Mutating a minibinder against the chi subunit of DNA polymerase III

The target is the chi subunit of DNA polymerase III from Atopomonas.

Target sequence: MSARVDFYIQGSDQAQQRLILACQIAGKAYRTGQRVHLYCRDQAQLNTLDELLWSLRDEAFFAHDSQPPYHAPITLGHSDDAPKADVLINLAPNIPAFVGQFPRIMELLNQEPEVIQSGRDNYRHYRQQGYDLHSHNL

Starting binder sequence: MTLEELAEAAKRTGSAEDVVRLIAELERQFRLARRERKGLLKRALAEAADPEEARRIKRRRKGIMKEIRKEFKSLYREAKAQ

Computed backbone of the complex, before any changes:
Amino acid sequence: MSARVDFYIQGSDQAQQRLILACQIAGKAYRTGQRVHLYCRDQAQLNTLDELLWSLRDEAFFAHDSQPPYHAPITLGHSDDAPKADVLINLAPNIPAFVGQFPRIMELLNQEPEVIQSGRDNYRHYRQQGYDLHSHNL
Amino acid sequence: MTLEELAEAAKRTGSAEDVVRLIAELERQFRLARRERKGLLKRALAEAADPEEARRIKRRRKGIMKEIRKEFKSLYREAKAQ
């Protein structure tokens, strides 16, 4: 049985909007009892997500870990260190080596040309590996 | 247990169990604070003399909630520090 991959394709070409969407998805998954790991391209992207999660909504509080040890249900990383979790949200252009640990992967795309291109590459890879692929235009 | 006791336990043990317990209580207390401040907001707005006073009251509540979030963030970060 292959893991499920969901591609979410946002109509915006604004990088900030993509990161806000990622935080919203992570928060929803968390509220339903799921553990989520956000895989970031680099430390700068991670830092932006970290700040967004602390401030995303005035009415919510999302405690999370941005570095090991990973104990919180929401975690962020840009290295090969990943916790056991229910959902991987991929914001990096590459598929992390640990992707197979996750029963569900979410590829968050938008209209930025670089994100579109890496998204196409990743879609092809998942298809070749036999993943259960789904696409959603937002 | 208080947030301080939970944070101290999580810092002392470094265990996932204690961290998760702290997170749950932080969320619970944040929801309670939010509910309390919303009630206070409604009462204050009912007594506002004009739209400018109403705006000041709303800004004050928003500022209070931001300070509470900052306090809870700081407590969590301290519990995770070595």

Every complex here is a computed model, and every binding outcome is a prediction drawn from such models, not a measurement.

1. We begin with two binder mutations in helix 3, Lys62Arg and Lys66Arg, and predicted binding is improved. Lys66 has no steady contact, whereas Arg66 lies against the target's Asp58 and forms a salt bridge with it. Position 62 goes from resting on Asp58 to only grazing it and neighboring Glu59. Elsewhere, binder Met65 settles against Glu59, and binder Arg69 loses a hydrogen bond to the Asp58 backbone. The new charge pair is a plausible source of the gain, though neither mutation is tested alone. This design becomes the baseline, the one we build on and compare against.

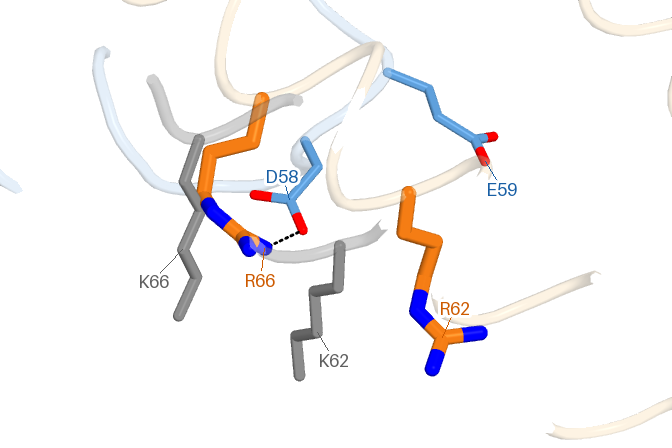
Lys62Arg and Lys66Arg beside target Asp58 and Glu59, with old side chains in gray, new ones in orange and target residues in blue. These views use one predicted model apiece and draw its polar contacts as dashes; only those that persist from model to model count as bonds in the text.

2. Next come Met65Asn and Arg69His, also in helix 3. Predicted binding is greatly reduced. In the baseline, Arg69 hydrogen-bonds to the backbone of target Trp54 and Arg57 and pairs with target Asp58. Histidine keeps the Trp54 contacts and touches target Phe61, but loses the other two partners, probably because it is shorter and mostly uncharged. Asn65 also gives up methionine's contact with target Glu59, so both mutations may contribute. We keep neither.

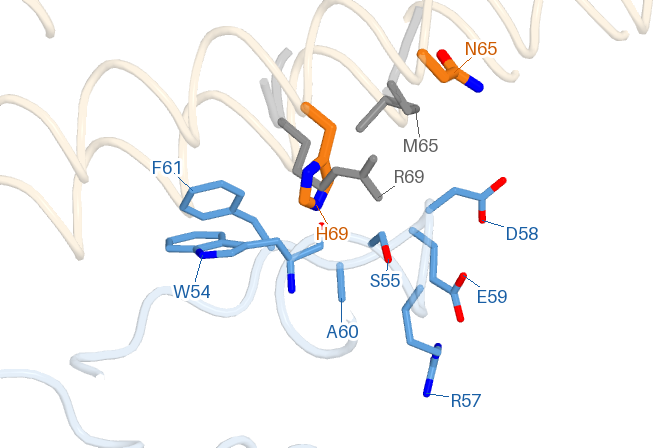
Arg69His and Met65Asn, with target residues including Trp54, Arg57, Asp58, Glu59 and Phe61.

3. With Arg69Asp alone, predicted binding is sharply reduced, and the model finds no reliable placement for the binder. We therefore have no new contacts to read. Aspartate cannot donate arginine's hydrogen bonds, and it would bring a negative charge toward target Asp58, either of which could explain the loss. Arg69 stays.

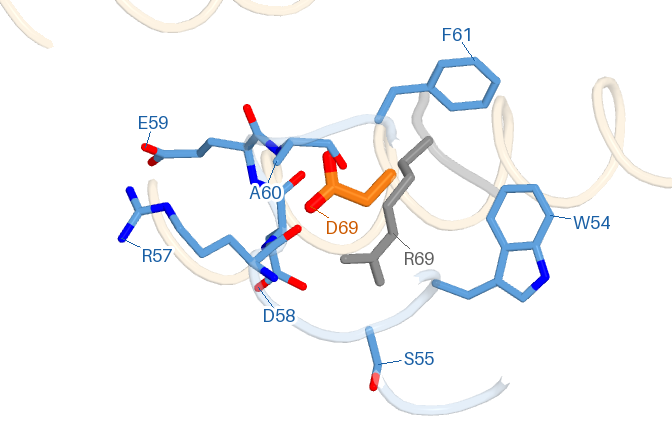
Arg69Asp laid onto the earlier design's pose, near target Trp54, Arg57 and Asp58.

4. Further along helix 3, Tyr76Phe leaves predicted binding reduced. Tyrosine rests against target Trp54 and hydrogen-bonds to target Asp65. Phenylalanine still meets Trp54 and adds target His64, but it has no hydroxyl for that bond. Binder Lys80 also loses its hydrogen bond to target His71, and binder Ile23 its contact with target Ala63. A new salt bridge from binder Arg77 to target Asp50 does not make up the difference. The hydroxyl appears to matter, and the baseline keeps it.

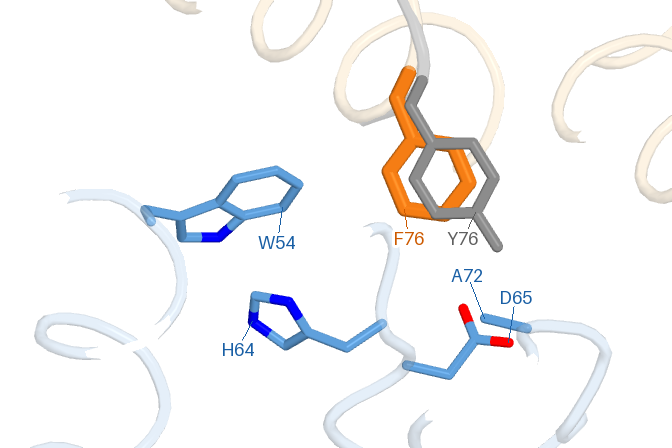
Tyr76Phe among target Trp54, His64, Asp65 and Ala72.

5. This design combines Val20Ala in helix 2 with Lys80Arg in helix 3, and predicted binding is essentially unchanged. Val20 only brushes target His71, so alanine has little to lose. Like lysine, Arg80 pairs with target Asp65 and bonds to the backbone of target Pro69. It drops the hydrogen bond to His71, but the backbone of binder Gly14 picks one up, which may compensate. The baseline stands.

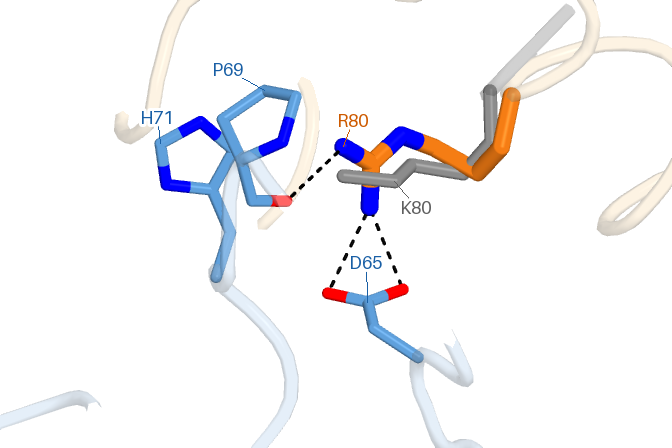
Lys80Arg with target Asp65, Pro69 and His71.

6. Now take Glu27Trp in helix 2 with Arg66Leu in helix 3. Predicted binding is greatly reduced, and no trustworthy complex emerges. In the baseline, Glu27 hydrogen-bonds to target Tyr30 and Arg66 pairs with target Asp58. Hydrophobic replacements would presumably forfeit both interactions, and tryptophan may also be too bulky, but we cannot separate these effects. Both mutations are dropped.

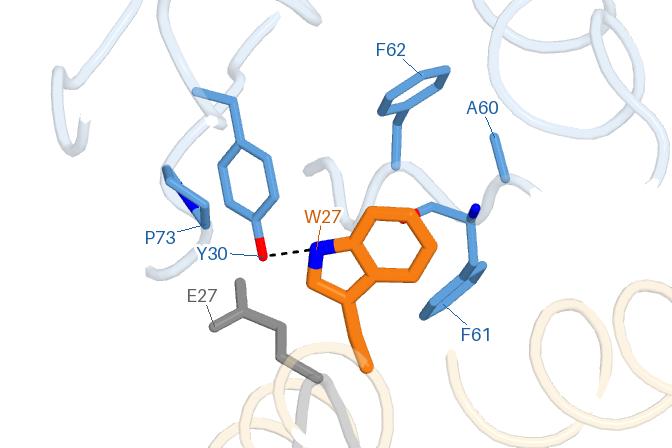
Glu27Trp near target Tyr30, Phe61 and Pro73.

7. Arg61Phe and Arg77Lys, both in helix 3, give improved predicted binding. At binder position 61, a salt bridge to target Glu59 gives way to a ring lying against that same residue. Binder Lys38 now forms a salt bridge with Glu59, while binder Met65 loses touch with it. Position 77 makes only glancing contact before and after. One reading is that Glu59 gains an aromatic neighbor while still having its charge matched, though the credit belongs to the pair of mutations. Both enter the baseline.

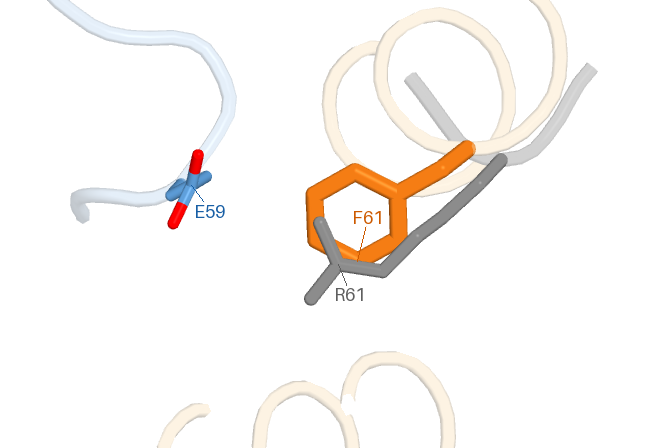
Binder mutation Arg61Phe next to target Glu59.

8. When Phe30Pro in helix 2 is paired with Arg69Lys, predicted binding is severely reduced, and the binder's position becomes uncertain. Binder Phe30 normally covers target Glu59, Ala60 and Phe61; proline removes that aromatic surface and tends to disrupt a helix. Lysine keeps the charge at 69 but lacks the broad guanidinium group with which arginine reaches several partners. Either change could be responsible, and neither is kept.

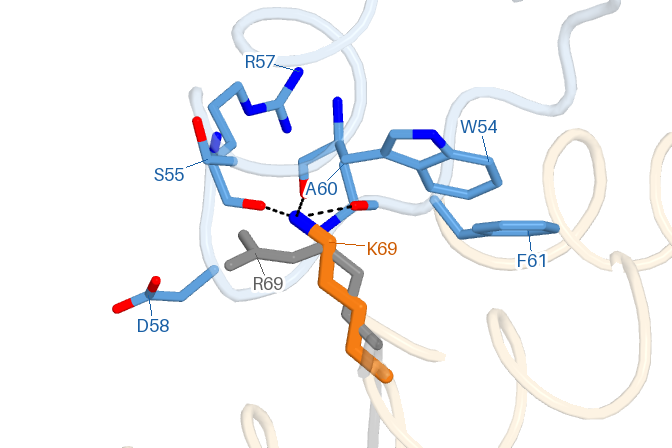
Arg69Lys with target residues including Trp54, Ser55, Arg57 and Asp58.

9. The next design carries Ala16Asn in helix 2 and Arg69Tyr. Predicted binding is reduced. Asn16 adds a hydrogen bond to target His71, which alanine simply rests against. Tyr69 finds target Phe61 and the backbone of target Phe62, but abandons arginine's contacts with Trp54, Ser55, Arg57 and Asp58. Binder Phe30 and Lys38 also lose hold of target Glu59. The losses seem to outweigh the new bonds, so we return to the baseline without knowing what Asn16 would do alone.

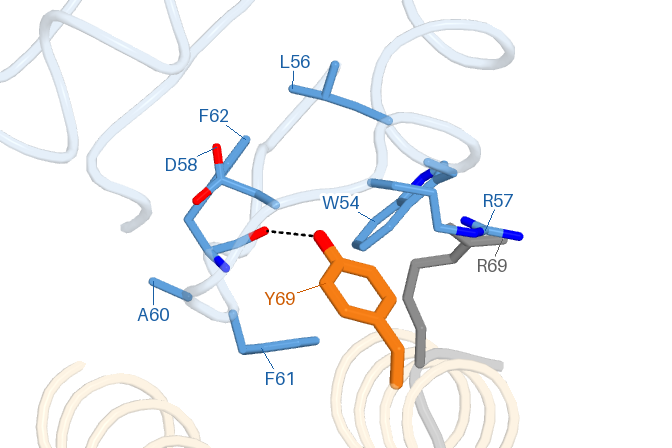
Arg69Tyr alongside target Trp54, Arg57, Asp58, Phe61 and Phe62.

10. For the binder mutations Phe61Tyr and Lys77Arg, predicted binding is about the same. Tyr61 keeps the ring against target Glu59 and adds a hydrogen bond to it, and Arg77 turns a faint contact with target Asp50 into a salt bridge. The added contacts bring no clear benefit, perhaps because these polar groups interact about as well with water. The baseline retains Phe61 and Lys77.

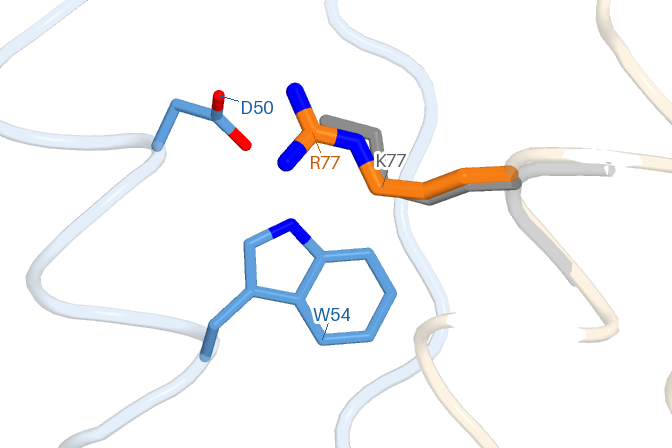
Lys77Arg beside target Asp50 and Trp54.

11. Glu27Asp shortens a helix 2 side chain by one carbon, and predicted binding is improved. Both residues lie against target Tyr30 and hydrogen-bond to it, so the contacts do not explain the gain. A shorter side chain may give up less freedom in making the same bond, but that is conjecture. Asp27 joins the baseline.

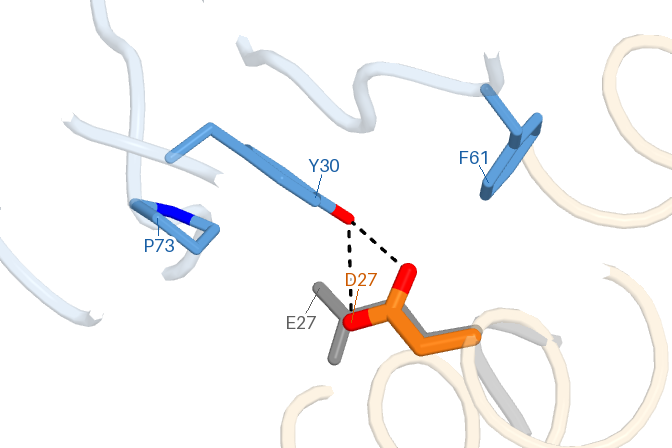
Glu27Asp with target Tyr30, Phe61 and Pro73.

12. Staying in helix 2, Arg34Lys and Glu47Ala leave predicted binding effectively unchanged. Lys34 reproduces arginine's hold on target Glu59, including the salt bridge and the backbone hydrogen bond, although it sits near the like charge of target Arg57. Binder Met65 regains contact with Glu59, and position 47 has no steady partner either way. Lysine seems an adequate substitute here, but the baseline stays as it is.

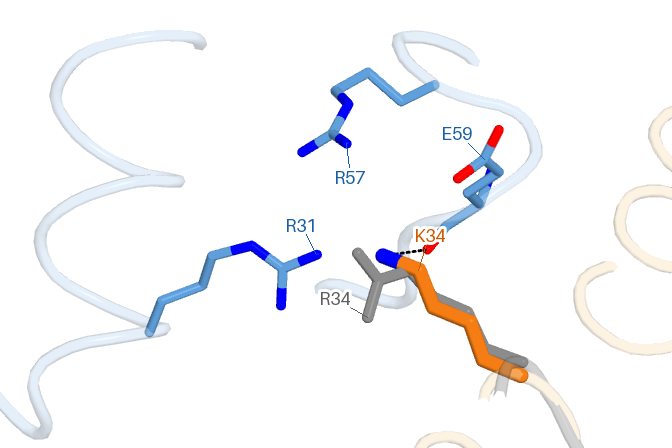
Arg34Lys near target Arg31, Arg57 and Glu59.

13. With Val19Gln in helix 2 and Arg62Gln in helix 3, predicted binding is reduced. Each glutamine keeps its predecessor's partner, target His71 and Asp58 respectively. The differences lie nearby: His71 loses its contact with binder Ala16 and its hydrogen bond with binder Lys80, while binder Ile23 shifts from target Ala63 to His71. A longer, polar residue at 19 may unsettle this cluster, and removing a positive charge near Asp58 may also cost something. Neither mutation is carried forward.

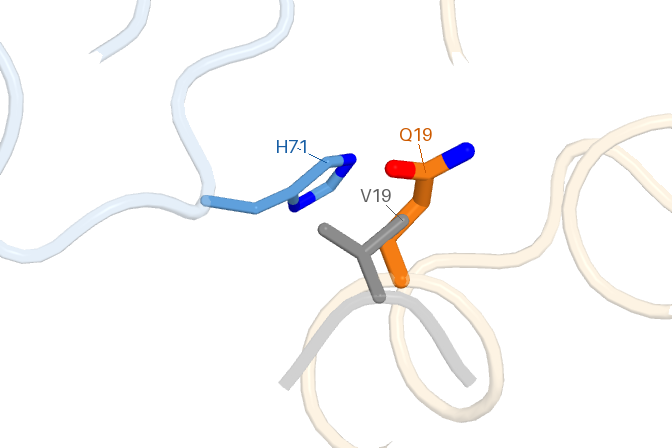
Val19Gln next to target His71.

14. Val20Ile, in helix 2, makes no appreciable difference to predicted binding. Isoleucine is a little larger, yet like valine it only skims target His71, suggesting that this position is peripheral. We keep valine.

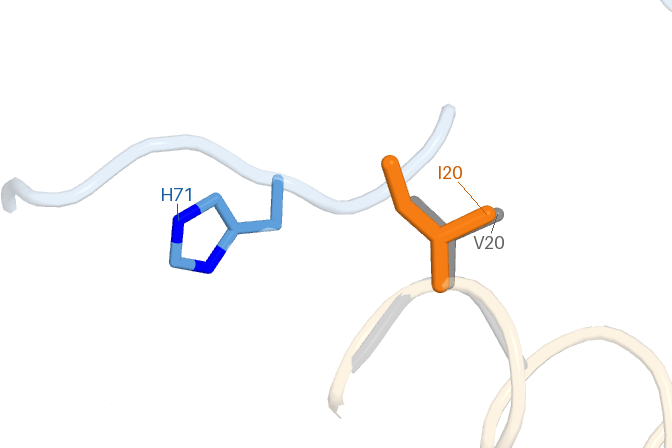
Val20Ile beside target His71.

15. Here Val20Ile comes with Glu71Gln in the binder's helix 3, and predicted binding is again about unchanged. Ile20 still just grazes target His71, and binder residue 71 has no lasting target contact whether charged or neutral. The baseline holds.

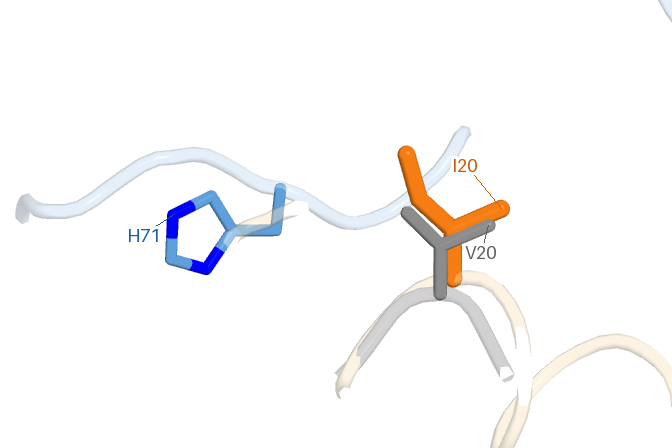
Val20Ile in the double mutant, with target His71.

16. Arg34Lys is now combined with Lys58Arg in the binder's helix 3. Predicted binding stays roughly level. Lys34 once more preserves the contacts with target Glu59 while approaching target Arg57, and neither side chain at binder position 58 steadily engages the target. These mutations are not adopted.

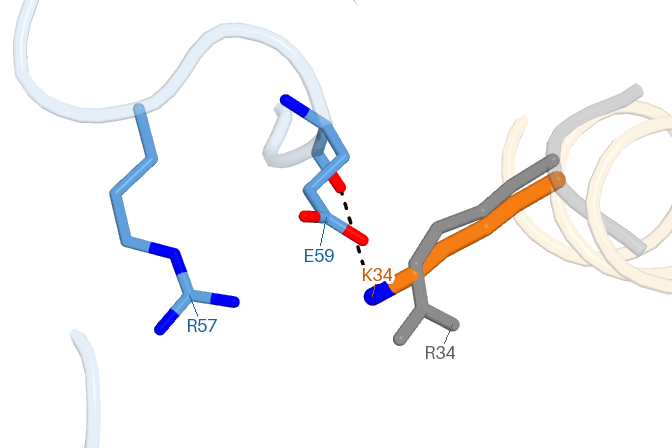
Arg34Lys with target Arg57 and Glu59.

The best overall is design 11, which carries Glu27Asp, Arg61Phe, Lys62Arg, Lys66Arg and Arg77Lys. Its predicted binding is greatly improved over the start, and its interface is modeled with confidence.

Final binder sequence: MTLEELAEAAKRTGSAEDVVRLIAELDRQFRLARRERKGLLKRALAEAADPEEARRIKRRFRGIMREIRKEFKSLYKEAKAQ

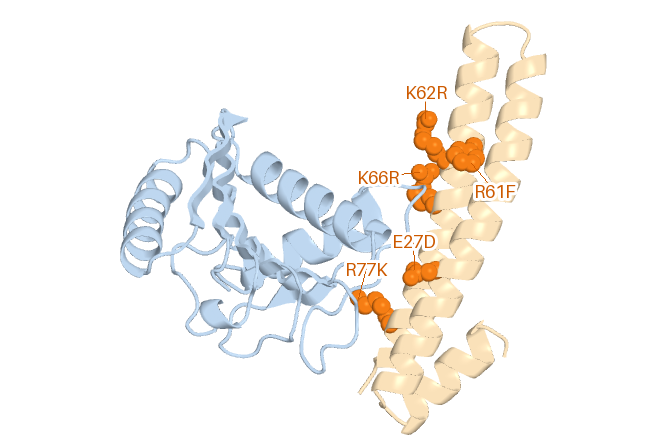
The whole final complex, with the target in pale blue, the binder in pale orange and side chains that differ from the start as orange spheres.

So what does this target want? The predictions favor positive side chains around its acidic loop residues, Asp58 and Glu59. The binder meets Asp58 with Arg62, Arg66 and Arg69, and meets Glu59 with Lys38, arginine or lysine at 34, and an aromatic ring at 61. Arg69 stands out because it combines a salt bridge with hydrogen bonds to the target backbone. Every design that replaces it has reduced predicted binding, although only aspartate is tested alone.

Beside those charges, the favored models have a hydrophobic face. Binder Leu26, Phe30 and Phe72 gather around target Phe61, binder Ile23 meets target Ala63, Ala72 and Pro73, and the binder's small Ala16 and Val19 rest on target His71. For polar contacts, the predictions prefer aspartate to glutamate at 27, facing target Tyr30, and tyrosine to phenylalanine at 76, facing target Trp54 and Asp65. Either lysine or arginine serves at 80.

The predictions argue against a negative charge at 69 and against removing the hydroxyl at 76. Less directly, through paired mutations, they discourage proline at 30, hydrophobic replacements at 27 and 66, and glutamines at 19 and 62. Conservative changes at the margins, such as binder position 20, are expected to offer little.